Designing a minibinder against a TetR/AcrR family regulator

The target is a TetR/AcrR family transcriptional regulator from Alphaproteobacteria.

Target sequence: MSDSLSAEPDETQPLPQAQRRERTVQKLCEATMELMLEQGFSRVTTPLVAKRAGVSRGALTHYFASREELIVYAIDDHLRRVNQRLFAFAEQIPKGGEGASEIVDYLWETMSNGLFYMTMEFLPEARINERFHEALIPVVKEFHRGLDAIWSAFAEGHGLECQRTAMLLNMTMCLIRGMIAQTITRDDPAYFREMLEEWKVALPHLLHDFEKKNGAH

Starting binder: RSPRLERLLMYMKNSPSLRIDPARAANGDDGGGFDESQFDNLEDLLAFAEKRFADDPEVMEFLRRFKSS

The predicted pose of the binder on its target:
Amino acid sequence: MSDSLSAEPDETQPLPQAQRRERTVQKLCEATMELMLEQGFSRVTTPLVAKRAGVSRGALTHYFASREELIVYAIDDHLRRVNQRLFAFAEQIPKGGEGASEIVDYLWETMSNGLFYMTMEFLPEARINERFHEALIPVVKEFHRGLDAIWSAFAEGHGLECQRTAMLLNMTMCLIRGMIAQTITRDDPAYFREMLEEWKVALPHLLHDFEKKNGAH
Amino acid sequence: RSPRLERLLMYMKNSPSLRIDPARAANGDDGGGFDESQFDNLEDLLAFAEKRFADDPEVMEFLRRFKSS
């Protein structure tokens, strides 16, 4: 605690201490997630994270008491970024359409490019490590609360019933997870493209079957 | 609250920079999280966001598009 406070309140410093803390924590979170994807969960260590982040070990230990605390914080940081970007994407979908095809493609790209593989690194550990599991629960709950809020806002803006629309779009995320998991041992890109196209056809019908059509203005 | 204010508040609530600090949250604090109740009009929230995230190209691009819609 004293290190950052003993770094003199200097009139020539352009950034408040809170902003310097945010930059340091952001670097640590980014380094943690990069190492996890590159080398796997078990190879993420606080010395390696500090080195990758360009941050001293003293600065790391100032913010994070343990490897577990750092990793859980970094996962939470990453999942919040996923939700922030998803909200921005959903807001750009024109109000006159359902956006099913655009959402399916976006979710496939997001999960294929990192989110799925990140969960493959930490979920096995959460299954067998009780302390890590308990620490991760509130992070995952907050992520899903954010997803539900994003999908409900999307549904409202497009004249769809909120709760059922969020359920169907979360089901879409589950379907895509299953597809990506299968790609690991099945090298058949055309097959998975076909599966996605079938779902893009089906999803609007499921939304209409569960929604009041009077919202179609 | 206006629909545009609500949408911007939702975007901001997902900001990692405005999140609840885990050390403070574990002690029962709110963790210094984003307090949406401090903003009752769109102009004030936009001014806050543009100042707060001036160095974040992704957020600034969202804000630019948001203002033009």

Every structure and outcome here comes from computation, and none has been measured in the laboratory.

Variant 1. We begin with Arg7Leu/Pro16Gly, which ranks worse than the starting design, our current lead. In the lead's first helix, Arg7 lies against target Phe87 and forms a salt bridge with Glu91, while loop residue Pro16 rests on target Asp77, Arg80 and Arg81. Leucine removes the charge, glycine probably loosens the loop, and no reliable pose emerges.

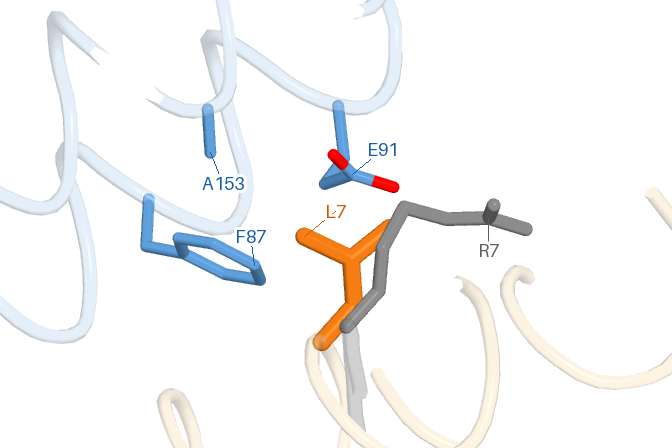
Arg7Leu overlaid on the earlier pose near target Phe87 and Glu91, with the old side chain gray, the new one orange and target residues blue. In every panel, a dashed line is a polar contact in that particular model; some don't hold up in repeat predictions, and the text doesn't count them.

Variant 2. For Arg19Glu/Glu58Ser, the predicted effect is negative. The binder's loop residue Arg19 pairs with target Asp76 and Asp77, and Glu58 in helix 4 pairs with target Arg85. The complex becomes uncertain, plausibly because glutamate would repel those aspartates and serine cannot make a salt bridge.

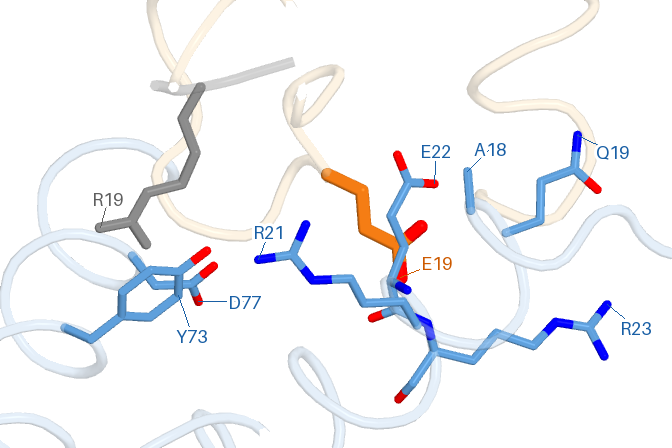
Arg19Glu overlaid on the earlier pose, with target Glu22, Tyr73 and Asp77.

Variant 3. With Tyr11Gln/Ser15His, predicted affinity falls. Tyr11, in the binder's first helix, lies against target Gln84 and Phe87, whereas loop residue Ser15 only grazes Gln84. The variant has no dependable placement. Losing the aromatic ring is the more obvious suspect, but the two mutations are not separated.

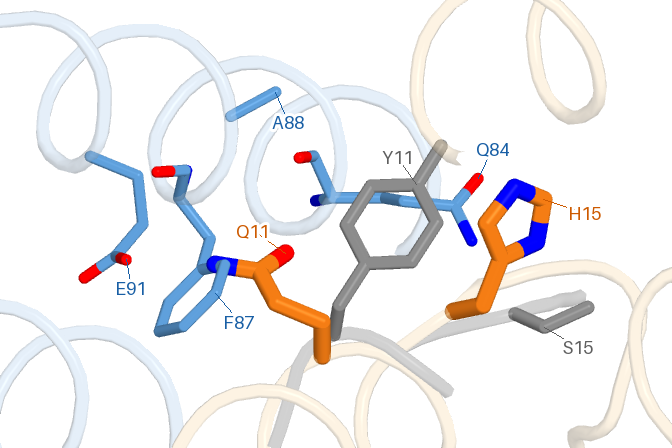
Tyr11Gln/Ser15His overlaid on the earlier pose, with target Gln84 and Phe87.

Variant 4. Arg7Asp/Tyr11Met gives a predicted loss, again without a trustworthy pose. Aspartate would face target Glu91 with the same charge, and methionine, though hydrophobic, lacks the flat ring that Tyr11 sets against target Phe87. Either could be responsible.

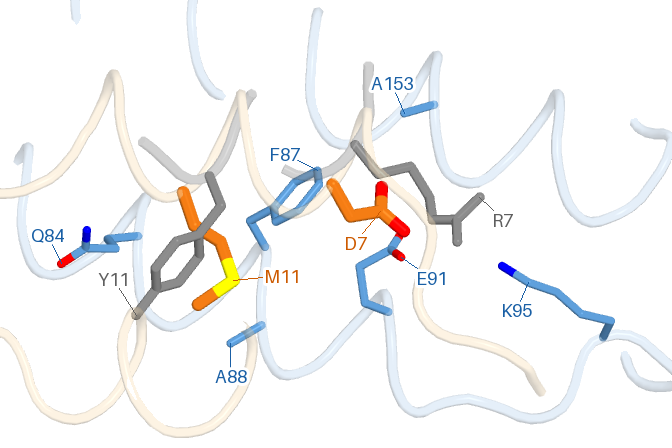
Arg7Asp/Tyr11Met overlaid on the earlier pose, with target Gln84, Phe87 and Glu91.

Variant 5. Asn14Gln/Ala26Arg produces a large predicted gain and becomes the current lead. In helix 1, Gln14 keeps asparagine's contacts with target Asn83 and Gln84. In helix 2, Ala26 had no consistent partner, but arginine reaches far enough to hydrogen-bond to the backbone of target His62 and Tyr63 and form a salt bridge with Glu69. Binder Pro22 also settles against target Tyr63, and binder Ala23 against His62 and Tyr63. This new anchor probably explains the gain, although Gln14 may contribute.

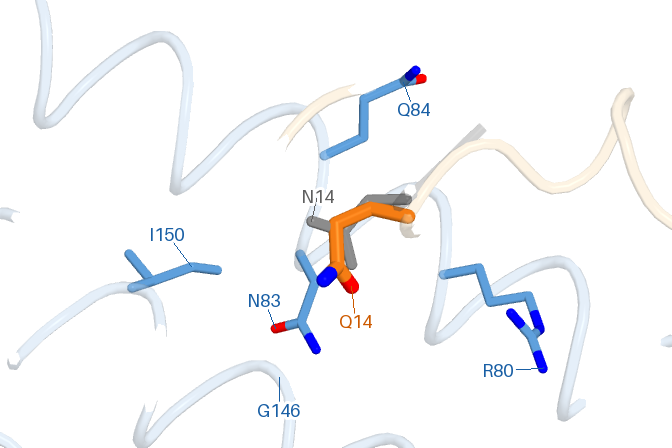
Asn14Gln with target Arg80, Asn83 and Gln84.

Variant 6. With Met10Phe/Arg19Lys, the modelled interface improves, and both mutations join the current lead. In helix 1, Met10 touched target Phe87, Ala149 and Ala153. Phenylalanine keeps Phe87 and Ala149 and trades Ala153 for Gly146 and Ile150, a nonpolar patch that should suit its ring. Lys19 preserves the salt bridges to target Asp76 and Asp77 and hydrogen-bonds to the backbone of Tyr73. The backbones of binder Tyr11 and Lys13 also gain hydrogen bonds to target Gln84 and Arg80, respectively. We cannot divide the credit between the mutations.

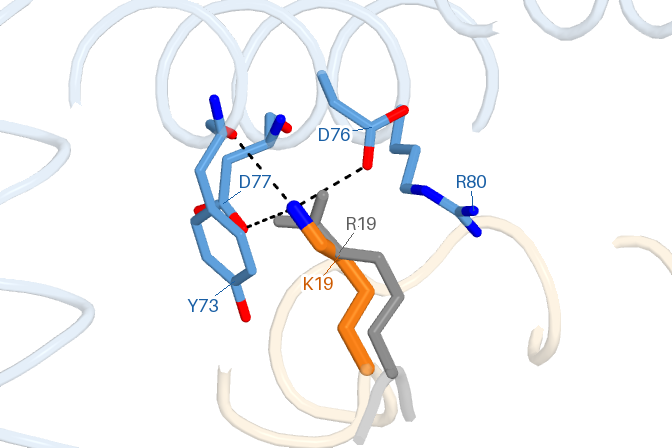
Arg19Lys with target Tyr73, Asp76, Asp77 and Arg80.

Variant 7. Arg26Met/Lys51Tyr ranks far worse, and the binder finds no convincing position. Lys51, in helix 3, had no regular contact with the target, so suspicion falls on position 26. Methionine is long, but it can replace neither arginine's hydrogen bonds to the target backbone nor its pairing with Glu69.

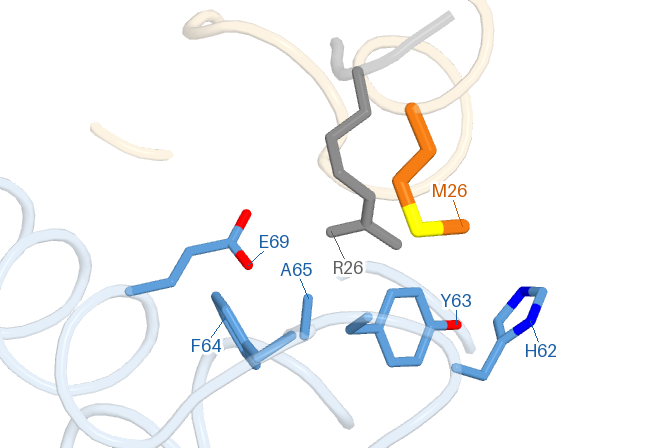
Arg26Met with target His62, Tyr63 and Glu69.

Variant 8. Predicted affinity falls sharply for Tyr11His/Ile20Tyr. Histidine offers target Gln84 and Phe87 a smaller, more polar ring. Ile20, in the binder's loop, hydrogen-bonds to target Tyr73 through its backbone, and a bulkier side chain might disturb that geometry. With the pose unresolved, both explanations remain tentative.

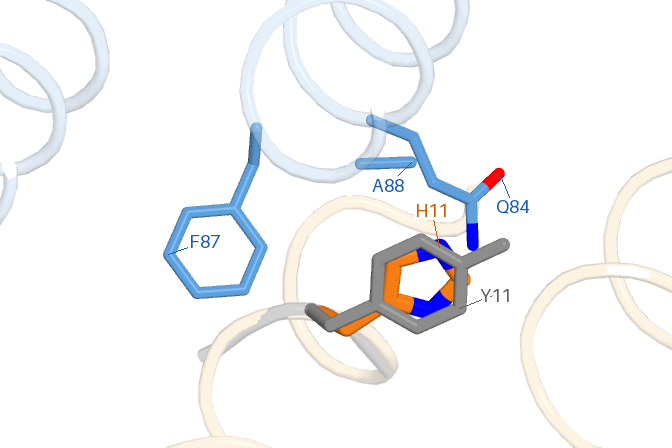
Tyr11His with target Gln84, Phe87 and Ala88.

Variant 9. Phe10Tyr/Arg65Ser brings a large predicted loss. Tyr10 retains target Ala149 but loses Phe87, Gly146 and Ile150, which suggests that a hydroxyl fits poorly in this nonpolar patch. In helix 4, Ser65 hydrogen-bonds to target Gln92 where arginine lay against it. Binder Asp21 also loses touch with target Tyr63.

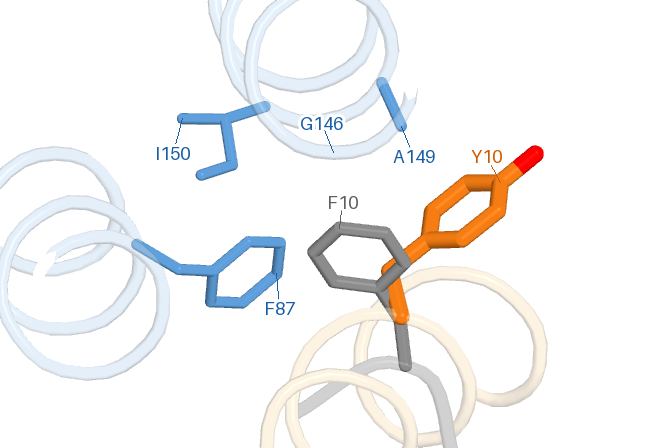
Phe10Tyr with target Phe87, Gly146, Ala149 and Ile150.

Variant 10. The modelled interface deteriorates greatly with Pro22Asn/Ala23Ile, both in helix 2. Pro22 nestled among target Tyr63, Phe64 and Tyr73, but asparagine holds none of them. Ala23 sat against target His62 and Tyr63, while isoleucine merely brushes Tyr73. Binder Arg26 loses its hydrogen bond to target His62, and a new salt bridge from binder Asp29 to target Arg21 does not compensate. This surface seems to prefer compact, nonpolar residues.

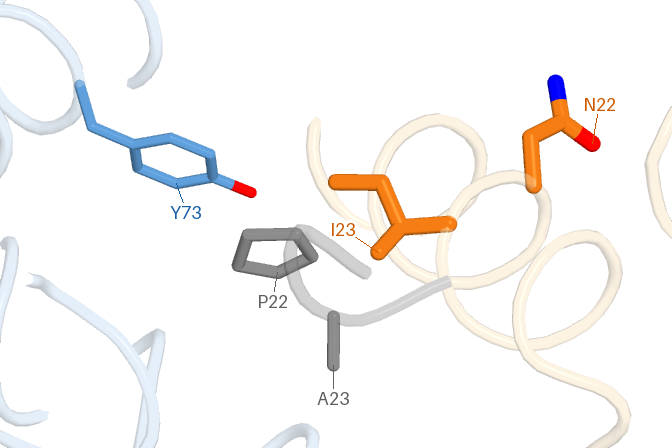
Pro22Asn/Ala23Ile near target Tyr73, with the old binder overlaid on the new pose.

Variant 11. For Ala23Gln/Phe62Arg, the predicted effect is strongly negative, and no credible pose results. Glutamine may crowd the spot where alanine meets target His62 and Tyr63. Meanwhile, binder Phe62 in helix 4 covered target Phe87 and Ala88, a hydrophobic surface likely to suit arginine less well.

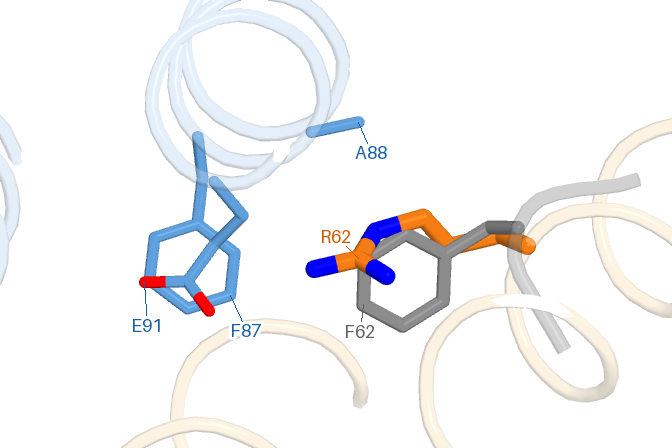
Phe62Arg with target Phe87, Ala88 and Glu91.

Variant 12. Val59Met, on its own, ranks far worse. In helix 4, valine only skims target Arg81 and Gln84, and methionine skims just Gln84. The backbone of binder Lys13 loses its hydrogen bond to target Arg80. These small changes hardly explain so large a drop, though the longer side chain may disturb the binder's own packing.

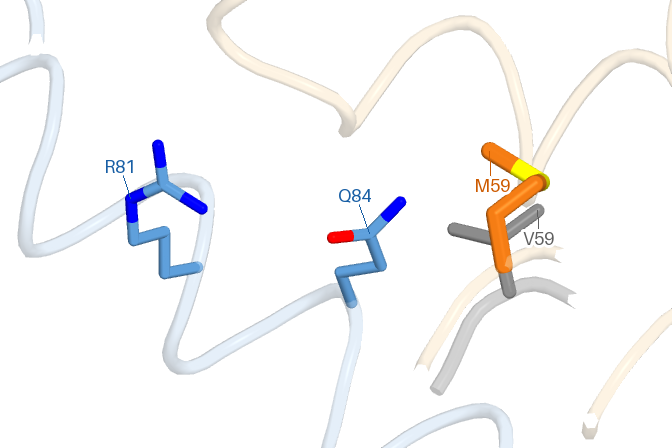
Val59Met with target Arg81 and Gln84.

Variant 13. With Ser15Asp/Arg52Ala, predicted affinity falls steeply and the binder's placement becomes unreliable. Alanine removes the salt bridge from Arg52, in helix 3, to target Glu22. Aspartate adds a charge to the loop where serine scarcely reached target Gln84. The missing bridge is the simpler explanation, though it is not tested alone.

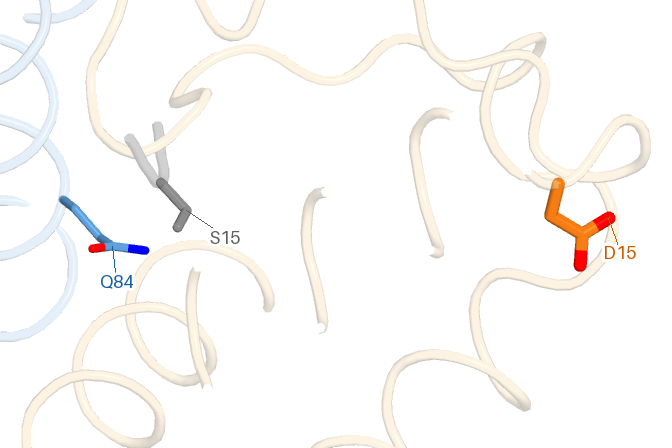
Ser15Asp overlaid on the earlier pose, with target Gln84.

Variant 14. The loop mutations Ser17Pro/Ile20Val give a predicted loss. Pro17 touches target Glu22 as serine did, but Val20 lacks the backbone hydrogen bond to target Tyr73. Binder Pro22 also gives up target Tyr63 and picks up Glu69. Either mutation could have subtly reshaped the loop.

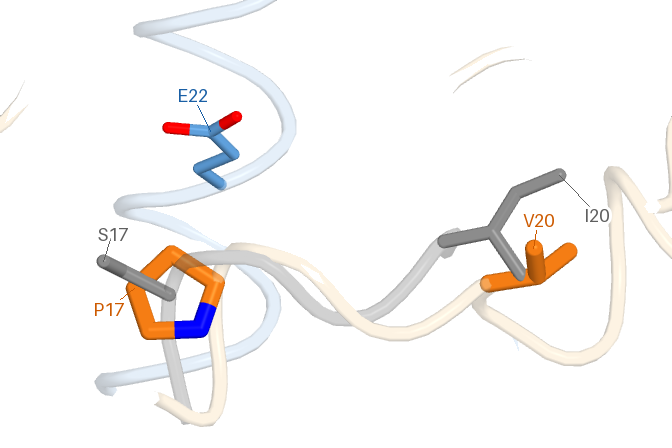
Ser17Pro/Ile20Val with target Glu22.

Variant 15. Ser17Arg ranks better and becomes the current lead. Arginine keeps serine's contact with target Glu22 and adds a salt bridge, which the uncharged serine and proline cannot form. Binder Arg24 also no longer sits near the like-charged target Arg21. This mutation is tested alone, so the predicted gain belongs to it, probably through the better match of charges.

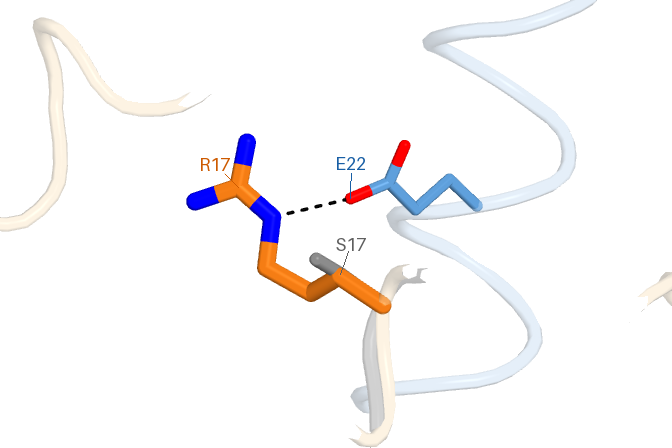
Ser17Arg with target Glu22.

Variant 16. Tyr11Lys/Glu58Ile has a strongly negative predicted effect and leaves the pose undetermined. Lysine puts a flexible, charged chain where the binder's ring met target Gln84 and Phe87. Isoleucine abolishes the salt bridge to target Arg85. Both are plausible costs.

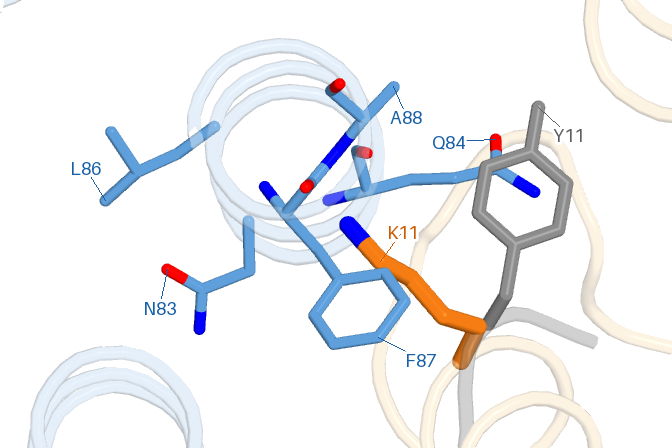
Tyr11Lys overlaid on the earlier pose, with target Gln84, Phe87 and Ala88.

Variant 17. With Pro22Val/Glu58Gln, the modelled interface deteriorates severely. Valine keeps none of proline's contacts with target Val25, Tyr63, Phe64 and Tyr73, suggesting that hydrophobicity cannot substitute for proline's shape and rigidity. Binder Lys19 and Ile20 lose their hydrogen bonds to target Tyr73, and binder Ala23 leaves target His62. Gln58 still touches target Arg85, but without the salt bridge.

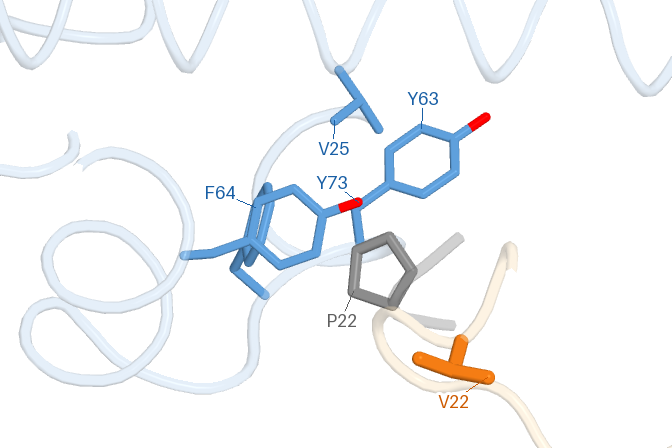
Pro22Val with target Val25, Tyr63, Phe64 and Tyr73.

The best design overall is variant 15, carrying Met10Phe/Asn14Gln/Ser17Arg/Arg19Lys/Ala26Arg. It ranks far better than the start, and its interface is predicted with confidence.

Final binder: RSPRLERLLFYMKQSPRLKIDPARARNGDDGGGFDESQFDNLEDLLAFAEKRFADDPEVMEFLRRFKSS

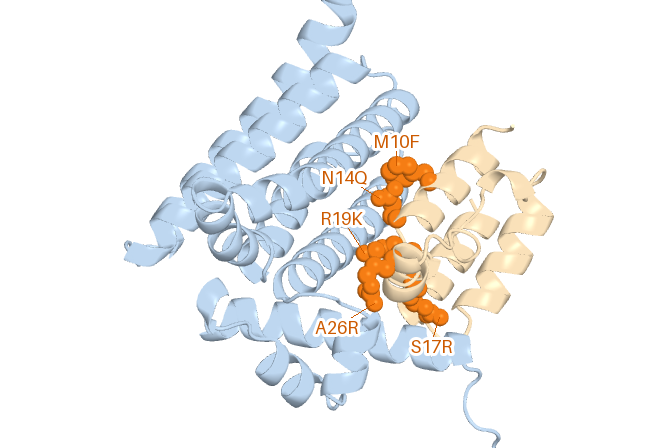
The whole final complex, with the target pale blue, the binder pale orange and side chains that differ from the start as orange spheres.

So what does this target want? Most mutations come in pairs, so preferences at individual positions are largely inferred. Around target Phe87, the predictions favor aromatic residues: phenylalanine at binder positions 10 and 62, and tyrosine at 11, with Gln14 nearby against target Asn83 and Gln84. Around target His62, Tyr63, Phe64 and Tyr73, they favor compact Pro22 and Ala23, with a long, hydrogen-bonding Arg26 reaching the target backbone and Glu69.

Elsewhere, they favor complementary charges. Binder Arg7 meets target Glu91, Arg17 and Arg52 meet target Glu22, Lys19 meets target Asp76, and Glu58 meets target Arg85.

The predictions argue against neutralizing or reversing those charges, adding a hydroxyl at binder position 10, replacing Tyr11 or Pro22, or enlarging Ala23. They also favor keeping Pro16 and Ile20 in the loop, and Val59 over methionine, even though that valine hardly reaches the target.